# Fitting an antibody to streptococcal acyl carrier protein

How can an antibody grip a surface where acidic and basic side chains crowd around small nonpolar patches? This helix-and-loop site on Streptococcus acyl carrier protein poses that problem, because burying a charge costs energy unless a partner replaces its water.

Target: MTKDEIYARIQKILVEQKGEDFLISPDLSLNDQIAEDSVEVMEFVISLEDEFGMDISDHDIENLTTLSDIVSYIQNKNVR

Starting antibody Fv: VH: QITLKESGPTLVKPTQTLTLTCTVSGFSLTEYSVHWIRQPPGKALEWLGVIDDDGDEAYNAAFMSRLTITKDNSKNQVVLTMNNMDPVDTATYYCARYDVFVLGFDYWGQGTLVTVSS VL: DIQMTQSPSSLSASVGDRVTITCKASQDIGRLLAWYQQKPGKAPKLLIYDASSRDTGVPDRFSGSGYGTDFTFTISSLQPEDIATYFCQQTLSDPLTFGQGTKLEIK

Co-folded model of the target and the binder:
Amino acid sequence: MTKDEIYARIQKILVEQKGEDFLISPDLSLNDQIAEDSVEVMEFVISLEDEFGMDISDHDIENLTTLSDIVSYIQNKNVR
Amino acid sequence: QITLKESGPTLVKPTQTLTLTCTVSGFSLTEYSVHWIRQPPGKALEWLGVIDDDGDEAYNAAFMSRLTITKDNSKNQVVLTMNNMDPVDTATYYCARYDVFVLGFDYWGQGTLVTVSS
Amino acid sequence: DIQMTQSPSSLSASVGDRVTITCKASQDIGRLLAWYQQKPGKAPKLLIYDASSRDTGVPDRFSGSGYGTDFTFTISSLQPEDIATYFCQQTLSDPLTFGQGTKLEIK
């Protein structure tokens, strides 16, 4: 799956969760801009797991800083 | 100035392989994906496939068995190869840049008409 | 695959008229829809992205709206230079798919 499709699917999730006015860029910070607290982080992570059919460990989440990092992680984990 | 330009043969016989080259300028193939899209005369646009900034590919399943997209980042070239051409493949072939902030094709080449006939 | 259905397939209108074209997606695509203008013998030109955002340099008379499956493209006051075929496109998932187009003519 290319980064273009992964980014598009994540953008749809973010607009659904954050509203149609939410600004999206590769530099969005997971812990500051995508989510405001740990509940929102987990809601977003669950949405990613459901969308892409994967499990994302707590250890891996700690290493994902920006939307760009998340896209690269999903692409590498979806390598088949 | 951002440009894309398609080049290659304009007449191909049935069963032959088509090779088209998209030469880009004004942006890096390491930062943007390039897609191939075709338009049969008087018909809708058909998406063929993509090569992304990291060199990963995706293809329309309808054409996947016949398509290969490759690139050379240092030459600013993206190459479409389509095997076993048929008269129904007669179309104008475009390469286009995809912008992640837009999620859309913000720059297109002028297109090249490829006719497949005996 | 996501199918994009445009209507009408063609229309004829007078200069100054309000023109409306609709596009329906076969499944929920959120706001991930683009509109293109294609003049005869030319490549498509991006007009609208994210359903409602105008690309740089696109005149204010062009607008888009919609979310989910039902989308509308509007030219508020038709100009002679707007003669073209207009296409919608979903940008959510591969294969990326286009509407069949709407051919716009001036009476």

All structures and outcomes here are computed, and binding has not been measured. Numbering is sequential along each chain, and residues without a chain label belong to the target.

Initially, heavy-chain Ser33 and His35 hydrogen-bond to Asp4, heavy-chain Leu103 rests against Ala8 and Gln11, and light-chain Asp28 pairs with Lys12. Each variant is compared with the parent, the best design so far, which changes only when stated.

## Heavy-chain aspartate 53 to leucine, valine 100 to isoleucine; light-chain aspartate 50 to alanine

Problem: What does trading charge for hydrocarbon do?

Solution: Predicted affinity holds steady. Heavy-chain Leu53 packs more against Lys3, heavy-chain Ile100 keeps valine's Tyr7 contact, and light-chain Ala50 loses a faint touch on Gln11.

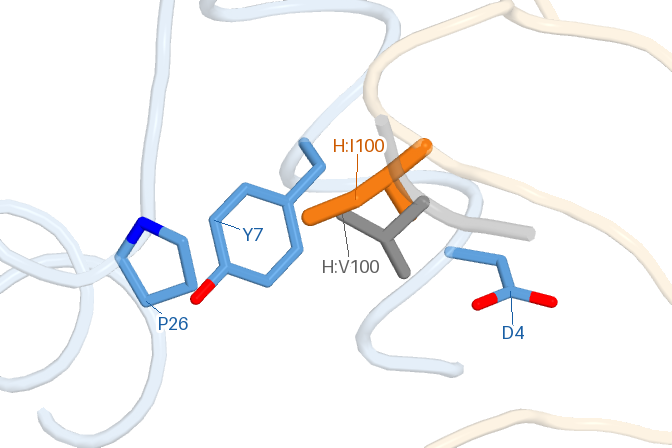
Heavy-chain valine 100 (gray) to isoleucine (orange), with target Asp4, Tyr7 and Pro26 (blue). Only one of the repeated predictions is pictured each time, with dashes for its possible hydrogen bonds; the description keeps to bonds found in a majority of the models.

## Heavy-chain leucine 103 to lysine; light-chain arginine 31 to tyrosine, aspartate 50 to tyrosine

Problem: How do a lysine and two rings fare?

Solution: The variant scores far below the parent. No reliable pose emerges, but putting charge where leucine covers Ala8 and Gln11 may be costly.

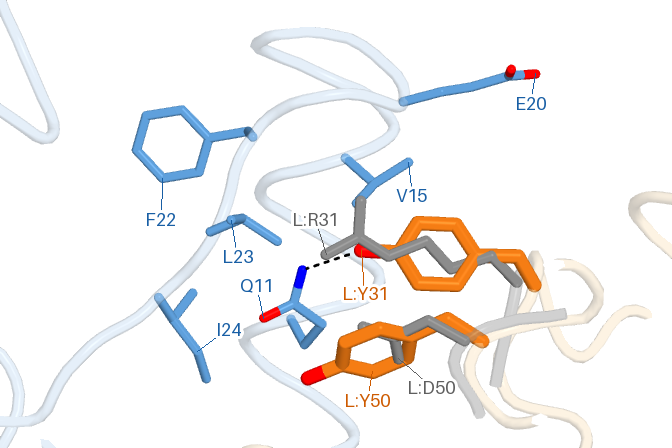
Light-chain arginine 31 and aspartate 50 to tyrosine, with Gln11, Val15 and Glu20.

## Heavy-chain serine 33 to tyrosine; light-chain isoleucine 29 to tyrosine, leucine 92 to isoleucine

Problem: What follows from added bulk and shifted branching?

Solution: Predicted affinity decreases sharply. The antibody's placement becomes uncertain, so disruption of the parent's Asp4 hydrogen bond or its packing on Arg9 and Lys12 is only a guess.

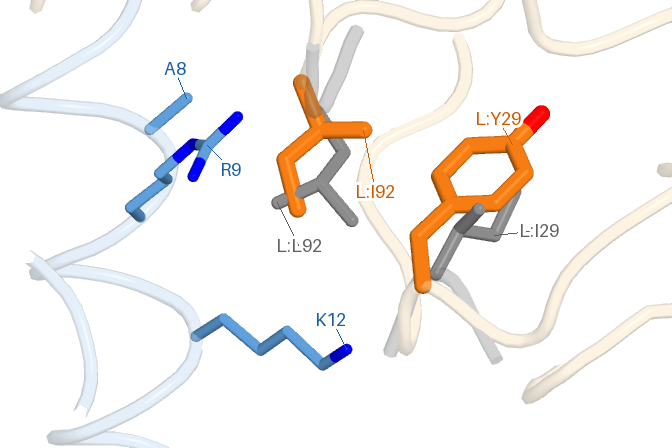
Light-chain leucine 92 to isoleucine and isoleucine 29 to tyrosine, with Arg9 and Lys12.

## Heavy-chain tyrosine 98 to phenylalanine; light-chain serine 53 to arginine, threonine 91 to serine

Problem: What do two trims and an arginine do?

Solution: The predicted effect is positive, and this becomes the parent. Unlike serine, light-chain Arg53 reaches the target, hydrogen-bonding to the Asp21 backbone and lying against Leu23. The trimmed residues keep their contacts, so arginine's reach is the likeliest explanation, though it is not isolated.

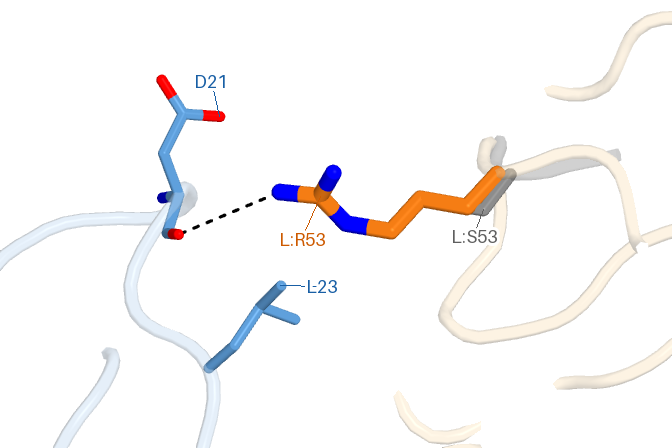
Light-chain serine 53 to arginine, with Asp21 and Leu23.

## Heavy-chain phenylalanine 101 to leucine; light-chain serine 93 to glutamate, aspartate 94 to tyrosine

Problem: Does relocating an acid and a ring matter?

Solution: The variant scores level with the parent. Light-chain Tyr94 removes a like charge beside Glu5 and hydrogen-bonds to Thr2, while heavy-chain Leu101 meets Ser25. These apparent gains leave the tie unexplained.

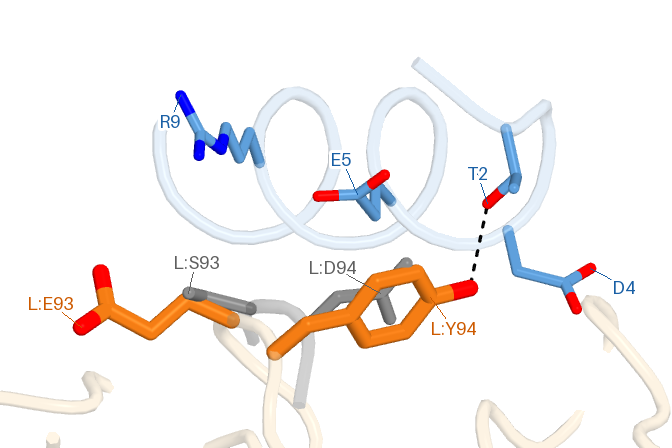
Light-chain aspartate 94 to tyrosine and serine 93 to glutamate, with Thr2, Glu5 and Arg9.

## Heavy-chain phenylalanine 101 to leucine; light-chain serine 93 to glutamate, aspartate 94 to lysine

Problem: What if lysine takes that tyrosine's place?

Solution: The predicted effect is neutral. Light-chain Lys94 lies against Glu5 without forming a salt bridge, and light-chain Arg53 loses its bond to the Asp21 backbone.

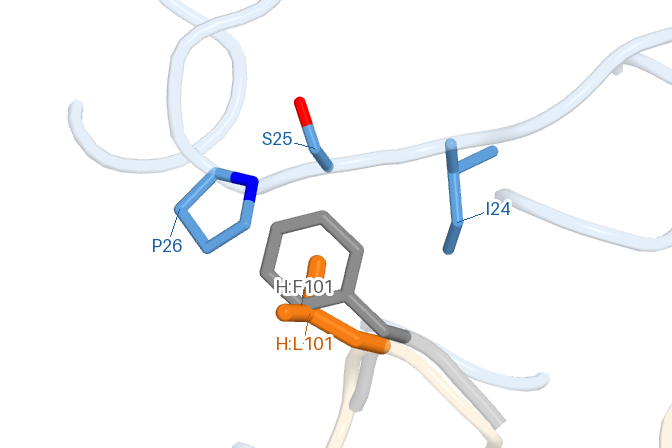
Heavy-chain phenylalanine 101 to leucine, with Ile24, Ser25 and Pro26.

## Heavy-chain valine 50 to tyrosine; light-chain serine 91 to tyrosine, serine 93 to tyrosine

Problem: What happens when small residues become aromatic?

Solution: The predicted effect is strongly negative, with no dependable pose. The original residues skim Thr2, Asp4, Glu5, Ala8 and Arg9, perhaps leaving too little room for rings.

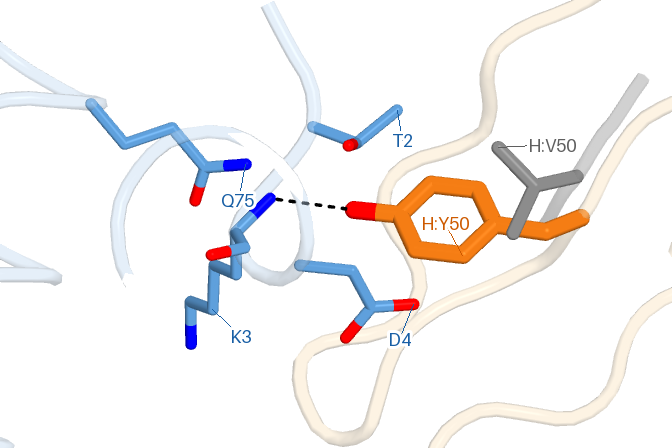
Heavy-chain valine 50 to tyrosine, with Thr2, Lys3 and Asp4.

## Light-chain leucine 32 to phenylalanine, serine 93 to glutamate, aspartate 94 to tyrosine

Problem: How does an earlier pair fare alongside phenylalanine?

Solution: It scores far below the parent. Light-chain Phe32 exchanges Ala8 for Lys12, which loses its salt bridge to light-chain Asp28. The other mutations appear in an earlier neutral variant, casting suspicion on phenylalanine's bulk.

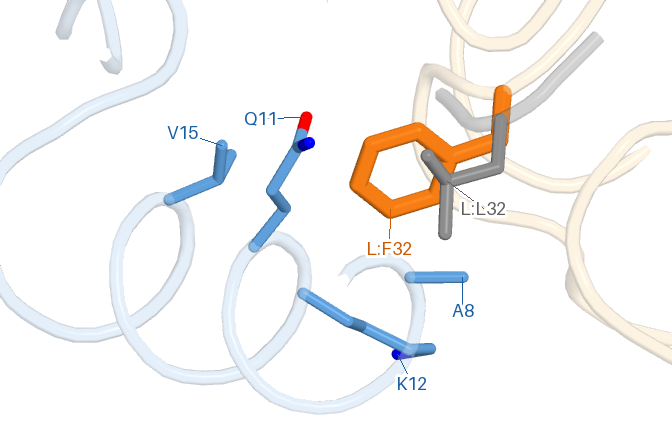
Light-chain leucine 32 to phenylalanine, with Ala8, Gln11 and Lys12.

## Heavy-chain histidine 35 to tyrosine, phenylalanine 101 to arginine; light-chain aspartate 94 to threonine

Problem: What comes of shifting toward positive charge?

Solution: Predicted affinity increases, and all three mutations carry forward. Light-chain Thr94 replaces likely repulsion from Glu5 with backbone and side-chain hydrogen bonds. Heavy-chain Arg101 lies along Ser25 and Pro26, whereas phenylalanine only grazes Ile24. Heavy-chain Tyr35 preserves the Asp4 bond, and light-chain Arg53 gains a salt bridge to Asp21. The credit cannot be divided.

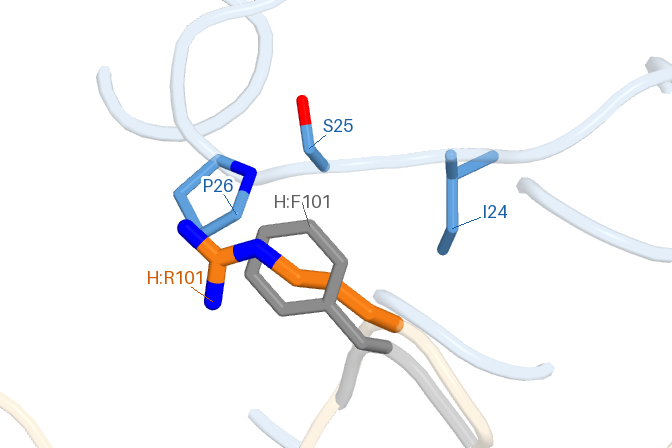
Heavy-chain phenylalanine 101 to arginine, with Ile24, Ser25 and Pro26.

## Heavy-chain leucine 103 to alanine; light-chain leucine 32 to proline, threonine 94 to serine

Problem: How do smaller side chains perform?

Solution: They score below the parent. Heavy-chain Ala103 abandons Tyr7, Ala8 and Gln11, and light-chain Pro32 loosens on Ala8. Light-chain Ser94 retains the Glu5 hydrogen bonds, so lost packing seems responsible.

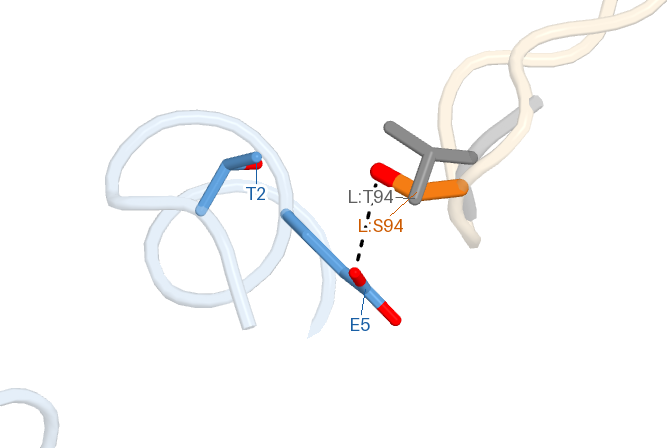
Light-chain threonine 94 to serine, with Thr2 and Glu5.

## Heavy-chain tyrosine 32 to phenylalanine, aspartate 56 to valine, glutamate 57 to leucine

Problem: Does a less polar heavy chain change anything?

Solution: Predicted affinity hardly moves. Heavy-chain Val56 settles against Thr2 and Gln75, but the Asp21 salt bridge disappears, possibly offsetting that gain.

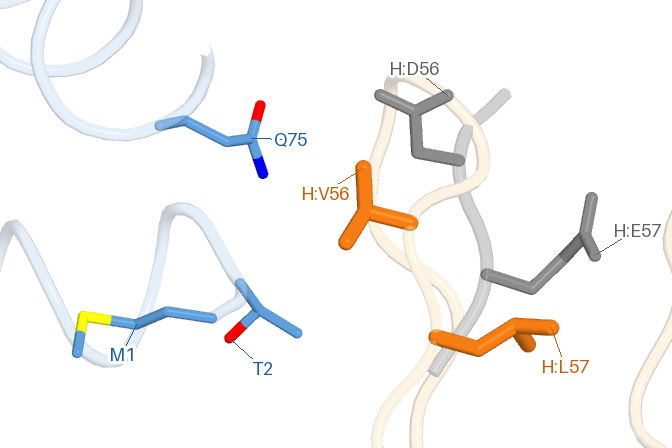
Heavy-chain aspartate 56 to valine and glutamate 57 to leucine, with Thr2 and Gln75.

## Heavy-chain serine 33 to histidine; light-chain arginine 31 to leucine, serine 93 to histidine

Problem: What do two histidines and a leucine bring?

Solution: The variant roughly ties the parent. Heavy-chain His33 keeps the Asp4 hydrogen bond and light-chain His93 adds one to Glu5. Light-chain Leu31 trades the Glu20 backbone bond for Val15 packing, so the changes may cancel.

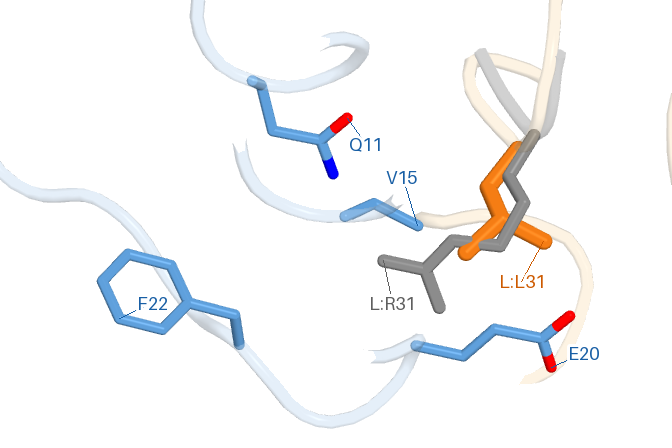
Light-chain arginine 31 to leucine, with Val15 and Glu20.

## Heavy-chain tyrosine 35 to phenylalanine, phenylalanine 98 to tyrosine, leucine 103 to threonine

Problem: What does redistributing hydroxyl groups do?

Solution: The predicted effect is negative. Lacking a hydroxyl, heavy-chain Phe35 cannot hydrogen-bond to Asp4, while heavy-chain Thr103 leaves Tyr7 and Ala8 and merely brushes Gln11. Either loss could matter.

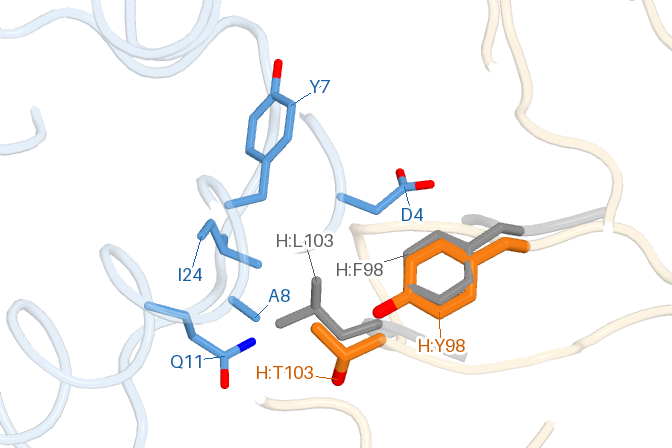
Heavy-chain leucine 103 to threonine and phenylalanine 98 to tyrosine, with Asp4, Tyr7 and Gln11.

## Heavy-chain tyrosine 35 to histidine, arginine 101 to tyrosine; light-chain serine 93 to glutamate

Problem: How does restored histidine fare amid more negative charge?

Solution: Predicted affinity decreases. Both heavy-chain replacements keep their contacts. Light-chain Glu93 pairs with Arg9 but sits near Glu5, whose hold on light-chain Thr94 loosens, perhaps through repulsion. The Asp21 salt bridge also goes.

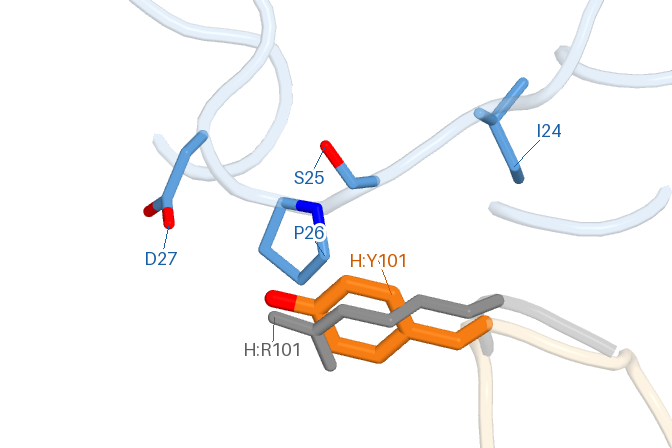
Heavy-chain arginine 101 to tyrosine, with Ser25 and Pro26.

## Light-chain arginine 53 to glutamate, serine 91 to methionine, threonine 94 to glutamate

Problem: What results from two acids and a methionine?

Solution: This variant scores below the parent. Light-chain Glu53 loses Asp21 and Leu23, while light-chain Glu94 bonds to Thr2 but brings negative charge beside Glu5. Both acids appear mismatched to their neighbors.

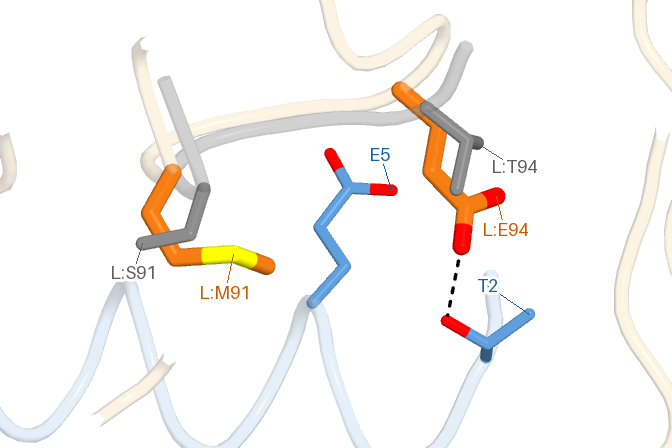
Light-chain threonine 94 to glutamate and serine 91 to methionine, with Thr2 and Glu5.

## Heavy-chain alanine 58 to glycine, arginine 101 to leucine; light-chain serine 93 to glutamate

Problem: How do glycine, leucine and glutamate combine?

Solution: Predicted affinity is essentially unchanged. Heavy-chain Leu101 keeps Ser25 but releases Pro26, light-chain Glu93 approaches Glu5, and the Asp21 salt bridge breaks. The contacts do not explain this tolerance.

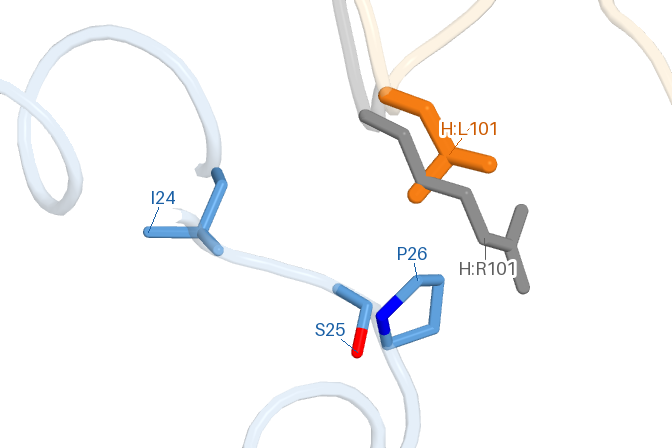
Heavy-chain arginine 101 to leucine, with Ser25 and Pro26.

## Heavy-chain valine 100 to methionine; light-chain glycine 30 to aspartate, leucine 32 to glutamine

Problem: What do extra reach and polarity do?

Solution: Their predicted effect is negative. Heavy-chain Met100 adds Ile24 and Ser25 contacts, and light-chain Gln32 hydrogen-bonds to Gln11 and the Ala8 backbone. However, light-chain Asp30 presses against Lys12, which loses its salt bridge. That loss, or burying polar groups, may outweigh the gains.

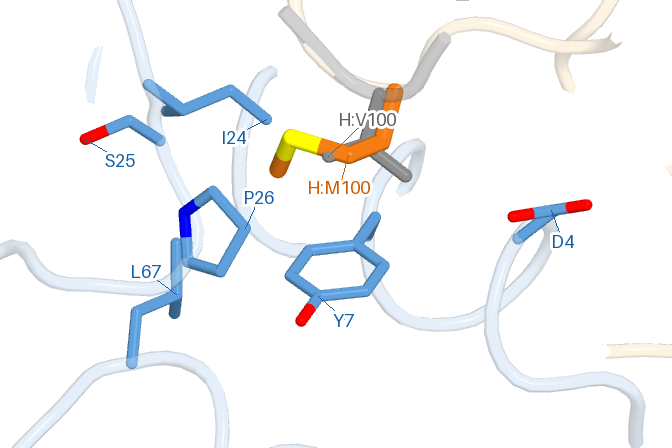
Heavy-chain valine 100 to methionine, with Tyr7, Ile24, Ser25 and Pro26.

## What does this target want?

The best design: VH: QITLKESGPTLVKPTQTLTLTCTVSGFSLTEYSVYWIRQPPGKALEWLGVIDDDGDEAYNAAFMSRLTITKDNSKNQVVLTMNNMDPVDTATYYCARFDVRVLGFDYWGQGTLVTVSS VL: DIQMTQSPSSLSASVGDRVTITCKASQDIGRLLAWYQQKPGKAPKLLIYDASRRDTGVPDRFSGSGYGTDFTFTISSLQPEDIATYFCQQSLSTPLTFGQGTKLEIK

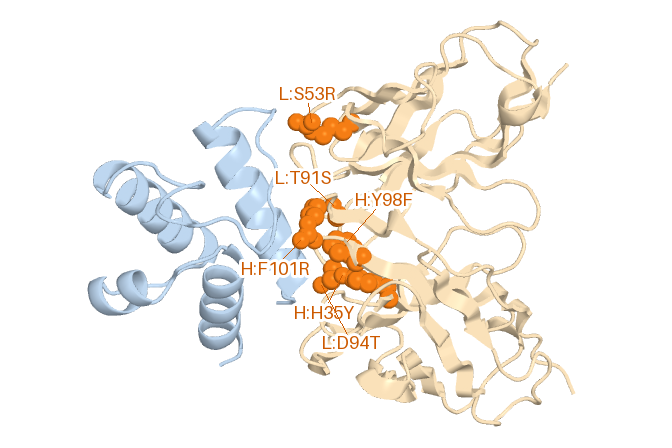
The final complex, with target pale blue, binder pale orange and mutated side chains as orange spheres.

This design scores far above the start, with a confidently predicted interface. It carries heavy-chain Tyr35, Phe98 and Arg101, and light-chain Arg53, Ser91 and Thr94.

Along the helix, the predictions favor uncharged hydrogen-bond donors facing acids: heavy-chain positions 33 and 35 for Asp4, and light-chain position 94 for Glu5. They favor aliphatic packing around Tyr7, Ala8 and Gln11 from heavy-chain Val100 and Leu103 and light-chain Leu32. Complementary charges surround this patch, with light-chain Arg53 at Asp21, light-chain Asp28 at Lys12, and heavy-chain Asp53 and Asp54 at Lys3. Heavy-chain position 101 accepts arginine or leucine.

The predictions disfavor combinations that replace those two leucines, put acids at light-chain positions 53 and 94, or crowd several new tyrosines against the helix. Extra contacts alone do not ensure higher predicted affinity.